# A nanobody against a DUF4180 domain-containing protein

A helix-borne tyrosine stood out on the target, a DUF4180 domain-containing protein from an uncultured Porphyromonas species. Its ring offered a surface for packing and its hydroxyl a partner for hydrogen bonds, and the starting nanobody's CDR3 used both.

Target sequence: MKVQTHQVGGRLLAEILSDQVILGTVEDALDLIGNMSYQGFDGVMVYEHNVPPEFFVLRNRLAGEILQKFAQYALSLTLIGDFGPYASPSLRDFIRESNARGQIRFVSTLEEALR

Starting nanobody: QVQLVESGGGLVQAGGSLRLSCAASGNIDSINVMGWYRQTPGSQRELVATIPRKNYDNAGNTNYVDSVKGRFTISGDNAKNTVYLQMSSLKPEDTAVYYCNLLAKLRRGGKAYEYWGQGTQVTVSS

A model of the two together, with the target as the first chain:
Amino acid sequence: MKVQTHQVGGRLLAEILSDQVILGTVEDALDLIGNMSYQGFDGVMVYEHNVPPEFFVLRNRLAGEILQKFAQYALSLTLIGDFGPYASPSLRDFIRESNARGQIRFVSTLEEALR
Amino acid sequence: QVQLVESGGGLVQAGGSLRLSCAASGNIDSINVMGWYRQTPGSQRELVATIPRKNYDNAGNTNYVDSVKGRFTISGDNAKNTVYLQMSSLKPEDTAVYYCNLLAKLRRGGKAYEYWGQGTQVTVSS
């Protein structure tokens, strides 16, 4: 798994460069969190294709469990992609609230993720 | 099997100090993160402090909840697989069960797993 390092102000952010699903399970999330935290990253950026489509189906709780682990270990997560195809009123509200908190962000470009 | 052994909890007057320790034992290949969490009845477990393994010898990427900054210090000892929480200027609102947490790999090339201690009570009287 390839990682690009970005330093933004006083924060070190990891961009995951992979064509694969990286966050498919809670166990995958713990592994990523452990590796990135050990290396001293403050946050991780993944692309939309790095999560399974089920991630955006909020009733299956997969996203909630994964995102709770990032919050638990104080590692930020940014998802980069086009979330319009998944849009539902509940997902749109979740994204708005999550972006307002800032721990978990949904953005459309890498430039936006680095702000 | 991995075991987390917590110590150092107890009853202390407001303004006092305590030092919590948590030693990880078992067949562990590498420790990724250790930390302290606390919980009061009726609430979710709250992060207190975390320290990645790479920062055990210095304070680099440690994290603290805002309410304990300046009063609590997390540190670790790589040789002993042990993390400490030095708690100073204790307040009644710090009363909680404190849990040790570990994210570690049991074998090279394996996945990381999450482990929790049994908890130690800290009670701060006014």
């Amino acid at each position: 798994m390839k990682v690009q390092t970005h330093q933004v102000g006083g924060r070190l952010l990891a961009e995951i460069l992979s064509d694969q699903v990286i966050l498919g399970t809670v166990e995958d999330a713990l592994d990523l969190i452990g590796n990135m935290s050990y290396q001293g990253f403050d946050g991780v950026m993944v692309y939309e294709h790095n999560v399974p489509p089920e991630f955006f189906v909020l009733r299956n709780r997969l996203a909630g469990e994964i995102l709770q682990k990032f919050a638990q270990y104080a590692l930020s997560l940014t998802l980069i992609g086009d979330f319009g195809p998944y849009a539902s009123p509940s997902l749109r509200d979740f994204i708005r609230e999550s972006n307002a908190r800032g721990q978990i962000r949904f953005v459309s470009t890498l430039e936006e993720a680095l702000r | 099997q991995v075991q987390l052994v917590e110590s150092g909890g107890g009853l202390v007057q407001a303004g006092g100090s305590l030092r919590l320790s948590c030693a990880a034992s078992g067949n562990i290949d590498s420790i990724n993160v250790m930390g302290w969490y606390r919980q009061t009845p009726g609430s979710q477990r709250e992060l207190v402090a975390t320290i990645p393994r790479k920062n055990y010898d210095n304070a680099g990427n440690t994290n603290y909840v805002d309410s304990v900054k300046g009063r609590f210090t997390i540190s670790g000892d790589n040789a002993k697989n042990t993390v400490y929480l030095q708690m100073s200027s204790l307040k009644p609102e710090d009363t909680a069960v404190y849990y040790c947490n570990l994210l570690a790999k049991l074998r090279r090339g394996g996945k990381a797993y999450e482990y929790w201690g049994q908890g130690t009570q800290v009670t701060v009287s006014s």

All structures and binding outcomes here were predicted from modelled interfaces, not measured. Residues are numbered sequentially along each chain, not by an antibody scheme. Each step edited the current lead, the best nanobody so far.

## 1. Asn101 to Ile and Ala112 to Thr

Scoring Asn101 to Ile with Ala112 to Thr, both in CDR3, suggested essentially unchanged binding. Ile101 still lay against target Tyr73 but could not hydrogen-bond to it. Thr112 added a hydrogen bond to target Asp31 and packing there and on target Leu30. Gains may have offset losses, and neither edit was kept.

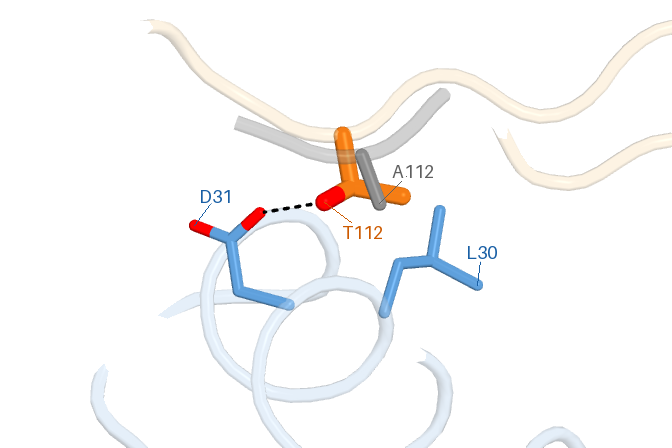
Ala112 to Thr beside target Leu30 and Asp31, with the old side chain gray, the new one orange and target residues blue. Each close-up shows one of several predicted models, with close polar atoms joined by dashes; only those that persist from model to model count as bonds in the text.

## 2. Val33 to Phe

According to the structural model, Val33 to Phe in CDR1 left binding about the same. The ring rested on target Tyr73, which valine had only grazed, but CDR2 lost contacts with target Ser37 and Gln39, perhaps cancelling the benefit. The starting design remained the current lead.

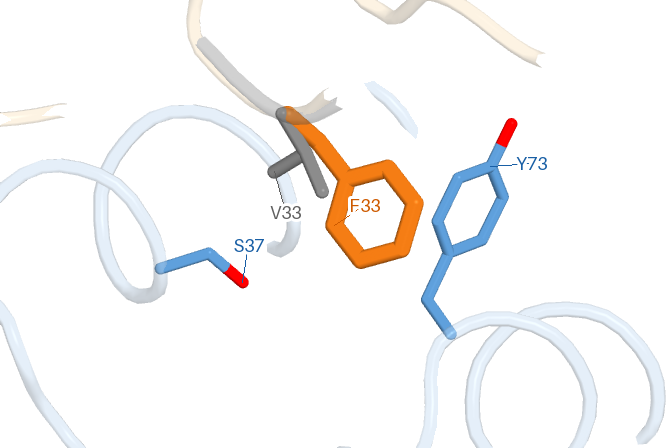
Val33 to Phe with target Ser37 and Tyr73.

## 3. Ser30 to Arg

The Ser30 to Arg variant was predicted to bind more strongly than the current lead. Serine at this CDR1 position had made no lasting contact, whereas arginine hydrogen-bonded to target Asn35 and lay against target Tyr38. Its length and polar tip probably let it serve both partners. The edit was carried forward.

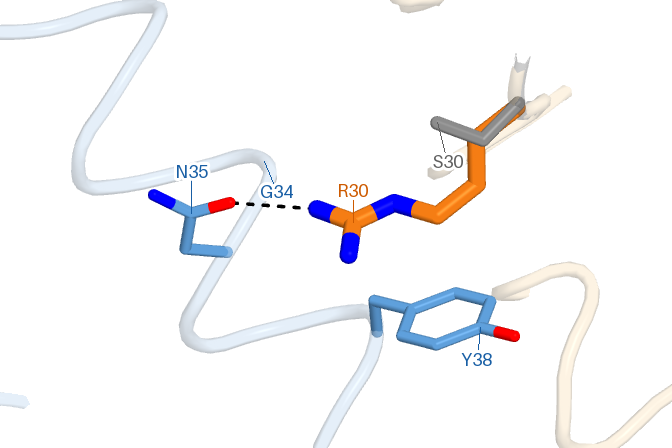
Ser30 to Arg with target Gly34, Asn35 and Tyr38.

## 4. Arg30 to Met and Asn101 to Tyr

With Arg30 to Met and Asn101 to Tyr in place, the variant was expected to fall far behind the current lead. It could not be placed reliably on the target, so no contacts explained the drop. Methionine's lack of a hydrogen-bond donor or tyrosine's bulk could have contributed. Both edits were discarded.

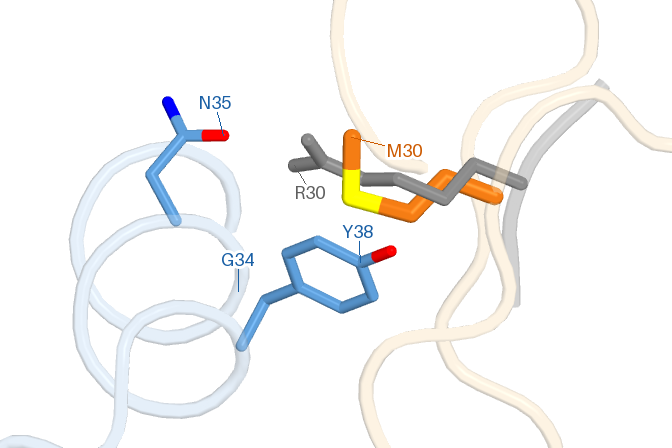
Arg30 to Met with target Gly34, Asn35 and Tyr38.

## 5. Arg30 to Ile

In the model, Arg30 to Ile rendered the binder far less sticky toward the target. Isoleucine still touched target Tyr38 but gave up the hydrogen bond to target Asn35, and some CDR2 packing vanished. Nonpolar contact alone apparently could not replace arginine, which stayed.

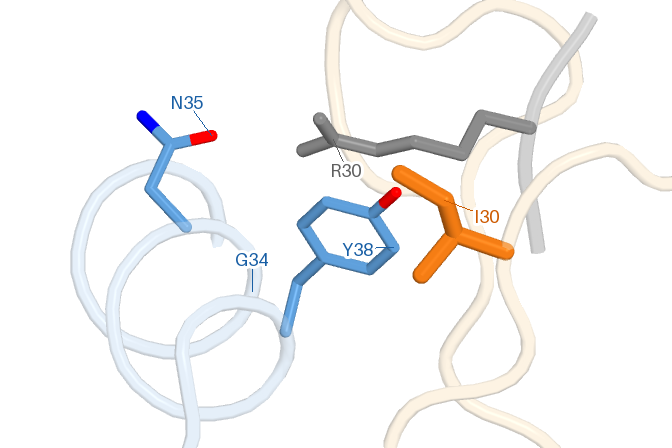
Arg30 to Ile with target Gly34, Asn35 and Tyr38.

## 6. Asn32 to Ser and Asn101 to Tyr

Asn32 to Ser and Asn101 to Tyr, placed in the current lead, seemed unfavorable to predicted binding. Ser32 in CDR1 bonded to the backbone of target Gly34 but no longer reached target Tyr38. Tyr101 preserved the contacts with target Tyr73, while the binder's framework Tyr37 shifted from target Gln72 to Tyr73. Either edit might have been responsible, and neither was retained.

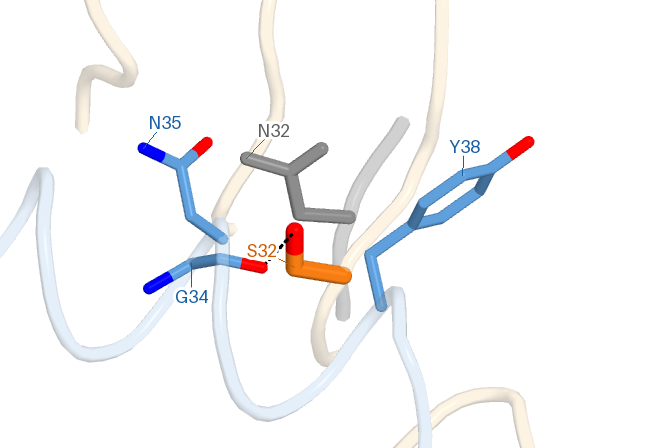
Asn32 to Ser with target Gly34, Asn35 and Tyr38.

## 7. Asn101 to Ser

Scoring Asn101 to Ser suggested much poorer binding. Asparagine had both packed against target Tyr73 and hydrogen-bonded to it, whereas serine scarcely reached it. Since isoleucine had been tolerated alongside Thr112, the lost packing may have mattered more than the lost bond. Asn101 stayed.

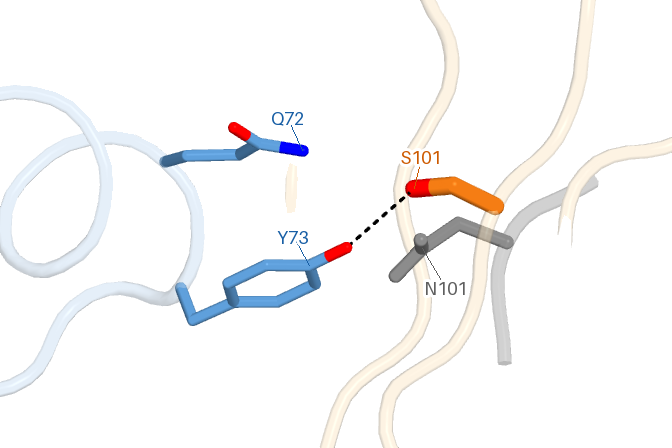
Asn101 to Ser with target Gln72 and Tyr73.

## 8. Arg30 to Ile and Ala112 to Pro

According to the structural model, Arg30 to Ile with Ala112 to Pro sharply decreased binding, and no trustworthy arrangement emerged. Proline lacks the backbone NH that Ala112 presumably offered to target Asp31. Ile30 had been very costly alone, however, so proline's share was unknown. The pair was dropped.

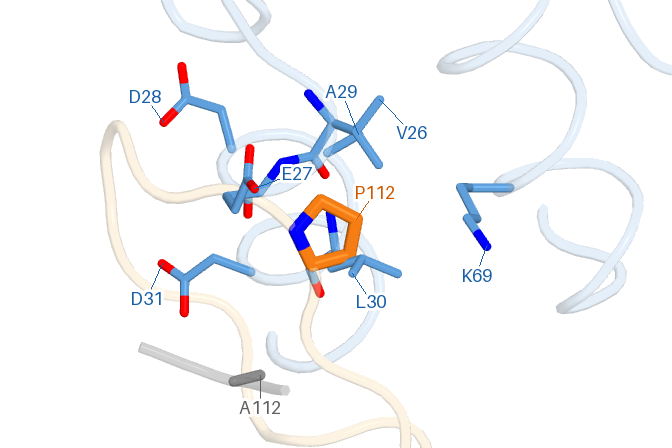
Ala112 to Pro, laid onto the earlier design's pose, near target Asp28, Leu30, Asp31 and Lys69.

## 9. Arg30 to His and Ile31 to Val

The variant with Arg30 to His and Ile31 to Val was predicted to bind far more weakly than the current lead. Histidine met target Tyr38 but missed target Asn35, probably for want of reach, and Val31 lost isoleucine's faint touch on that tyrosine. A new salt bridge from binder Lys54 to target Asp42 did not compensate, and the edits were set aside.

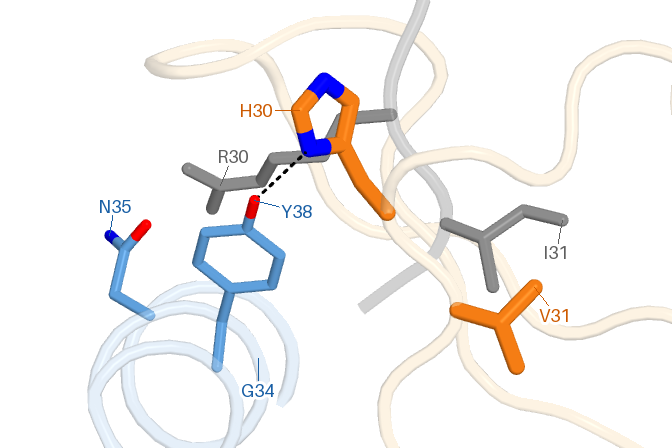
Arg30 to His and Ile31 to Val with target Gly34, Asn35 and Tyr38.

## 10. Leu103 to Val and Glu114 to Leu

Had Leu103 to Val and Glu114 to Leu been put in place, the current lead would have been the far better binder, by prediction. In its CDR3, Leu103 covered target Leu30, Ile33, Gly34 and Tyr73, while Glu114 paired with target Lys69 and hydrogen-bonded to target Gln72 and Tyr73. Shortening one and removing the other's charge plausibly undid this patch, but the modelled complex was too uncertain to tell. Neither edit was kept.

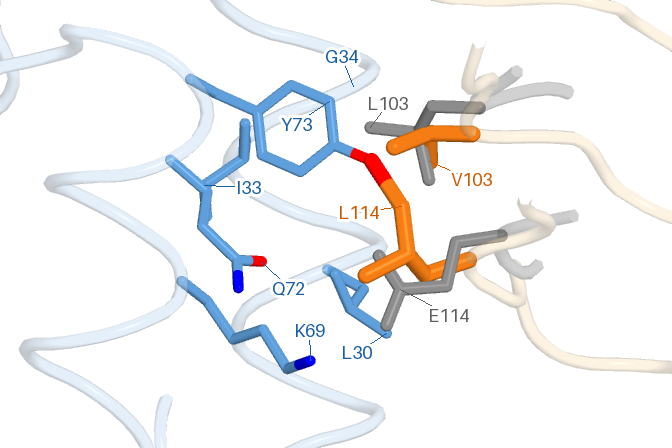
Glu114 to Leu and Leu103 to Val with target Leu30, Ile33, Gly34, Lys69, Gln72 and Tyr73.

## 11. Arg30 to Trp and Lys111 to Tyr

Arg30 to Trp with Lys111 to Tyr rendered the modelled binder less sticky. Tryptophan spread over target Gly34, Asn35 and Tyr38 without arginine's hydrogen bond. In CDR3, Tyr111 replaced a salt bridge to target Asp28 with a hydrogen bond. Broader packing apparently did not repay these polar losses, and the current lead stood.

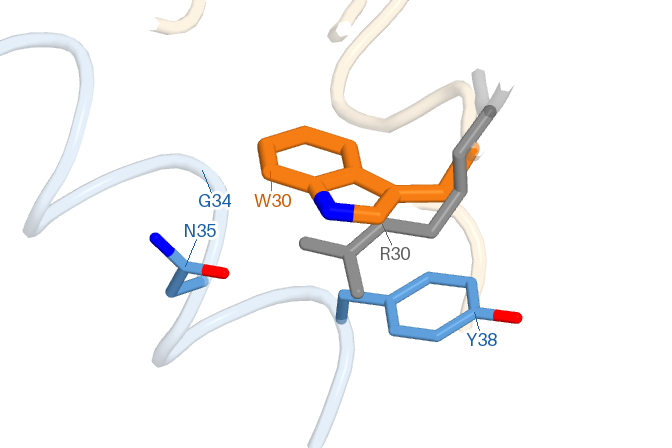
Arg30 to Trp with target Gly34, Asn35 and Tyr38.

## 12. Asn32 to Asp and Ala112 to Gln

It seemed that Asn32 to Asp and Ala112 to Gln were together inconsequential for predicted binding. Aspartate, shaped much like asparagine, kept the packing on target Gly34 and Tyr38. Gln112 exchanged a backbone hydrogen bond to target Asp31 for a bond to target Asn35 and packing on target Leu30 and Asp31. This apparently even trade was not adopted.

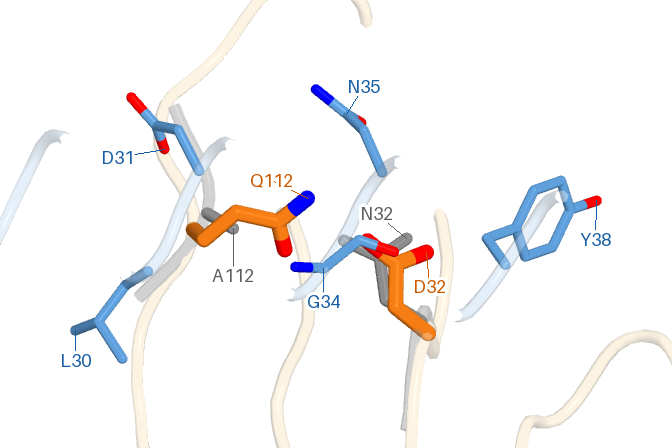
Ala112 to Gln and Asn32 to Asp with target Leu30, Asp31, Gly34, Asn35 and Tyr38.

## 13. Asn32 to Gly and Glu114 to Ser

Scoring Asn32 to Gly with Glu114 to Ser suggested far poorer binding. No dependable structure was available to explain it. Glycine may have loosened CDR1, and serine could not supply glutamate's salt bridge to target Lys69. The effects could not be separated, and both edits were rejected.

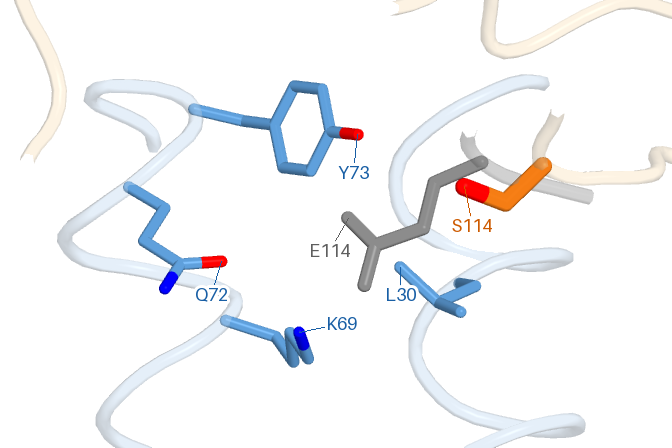
Glu114 to Ser with target Leu30, Lys69, Gln72 and Tyr73.

## 14. Val33 to Phe and Tyr56 to Phe

According to the structural model, Val33 to Phe with Tyr56 to Phe increased binding. Phe33 spanned target Tyr73 and Ser37, where valine had met only the tyrosine. Binder Asn32 and Thr50 gained hydrogen bonds to the target backbone at Gly34 and Gln72, respectively. Position 56 in CDR2 had no persistent contact before or after. Phe33 had been neutral in the starting design, so the gain may have depended on Arg30 or on an indirect effect of Phe56. Both edits were carried forward.

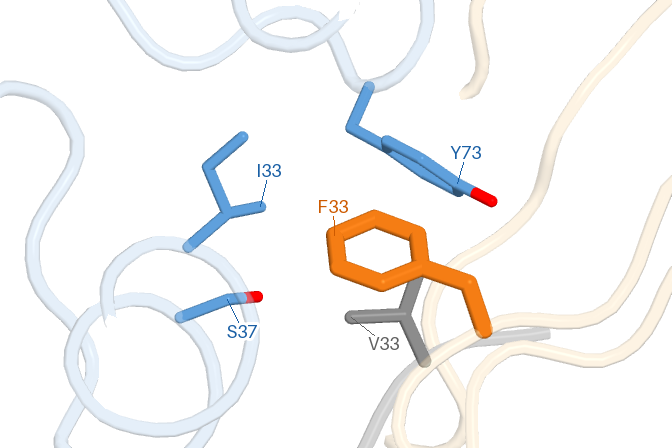
Val33 to Phe with target Ile33, Ser37 and Tyr73.

## 15. Lys54 to Arg and Tyr113 to Lys

The variant with Lys54 to Arg and Tyr113 to Lys was expected to bind more strongly than the current lead. In CDR2, Lys54 had only brushed the target. Arg54 hydrogen-bonded to the backbone and side chain of target Ser37, lay over target Gly40 and formed a salt bridge with target Asp42. Lys113 in CDR3 gave up tyrosine's contacts with target Glu27. Arginine's broad, charged tip was thus the likelier cause, though it was not tested alone. Both edits entered the current lead.

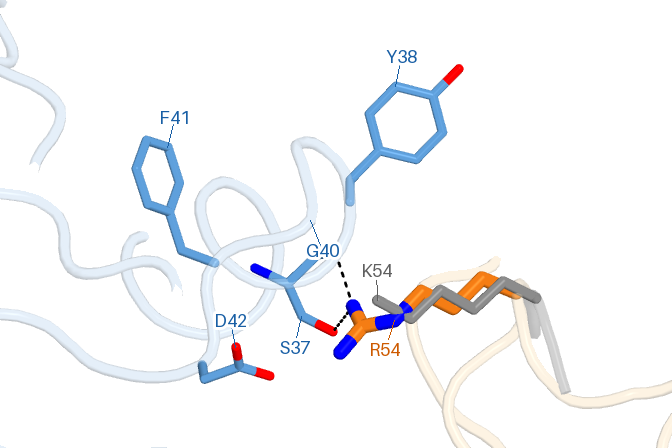
Lys54 to Arg with target Ser37, Tyr38, Gly40, Phe41 and Asp42.

## 16. Arg54 to Lys and Leu103 to Ile

With Arg54 to Lys and Leu103 to Ile applied, the unedited current lead was predicted to be much the better binder. Lysine retained only the bond to the backbone of target Ser37. Ile103 touched target Leu30 and Tyr73 as leucine had. The contacts pointed to the loss of arginine, although isoleucine's different branching could have contributed. Neither edit was kept.

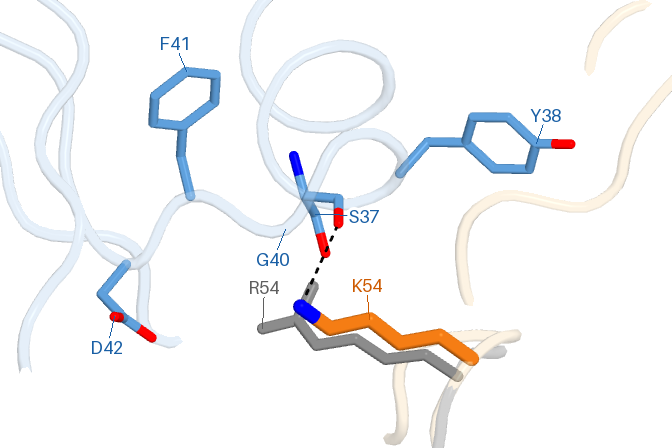
Arg54 to Lys with target Ser37, Tyr38, Gly40, Phe41 and Asp42.

## The resulting design

The best design combined Ser30 to Arg, Val33 to Phe, Lys54 to Arg, Tyr56 to Phe and Tyr113 to Lys. Its interface was modelled with confidence, and its predicted binding was far better than that of the starting nanobody.

Final sequence: QVQLVESGGGLVQAGGSLRLSCAASGNIDRINFMGWYRQTPGSQRELVATIPRRNFDNAGNTNYVDSVKGRFTISGDNAKNTVYLQMSSLKPEDTAVYYCNLLAKLRRGGKAKEYWGQGTQVTVSS

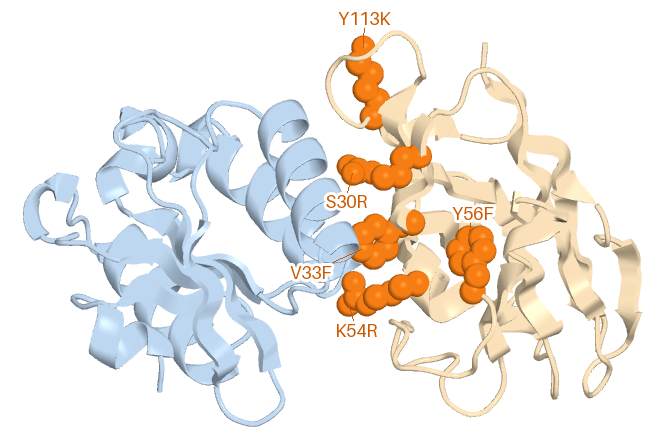
The whole final complex, with the target pale blue, the binder pale orange and side chains that differ from the start as orange spheres.

## What this target wanted

Around target Tyr73, the predictions favored an enclosure of binder side chains: aromatic Phe33, aliphatic Leu103, medium-sized Asn101 and acidic Glu114, which also paired with target Lys69. Support for Phe33, Leu103 and Glu114 came only from contacts and paired edits.

Beyond that tyrosine, they favored long, basic side chains. The clearest was binder Arg30, which joined a hydrogen bond to target Asn35 with packing on target Tyr38. Paired edits also supported Arg54 facing target Ser37 and Asp42 and, less firmly, Lys111 facing target Asp28.

They argued against nonpolar or aromatic replacements for binder Arg30 and against shrinking Asn101 to serine. With less certainty, they also disfavored tyrosine at 101, lysine at 54, beta-branched residues at 103 and loss of the negative charge at 114.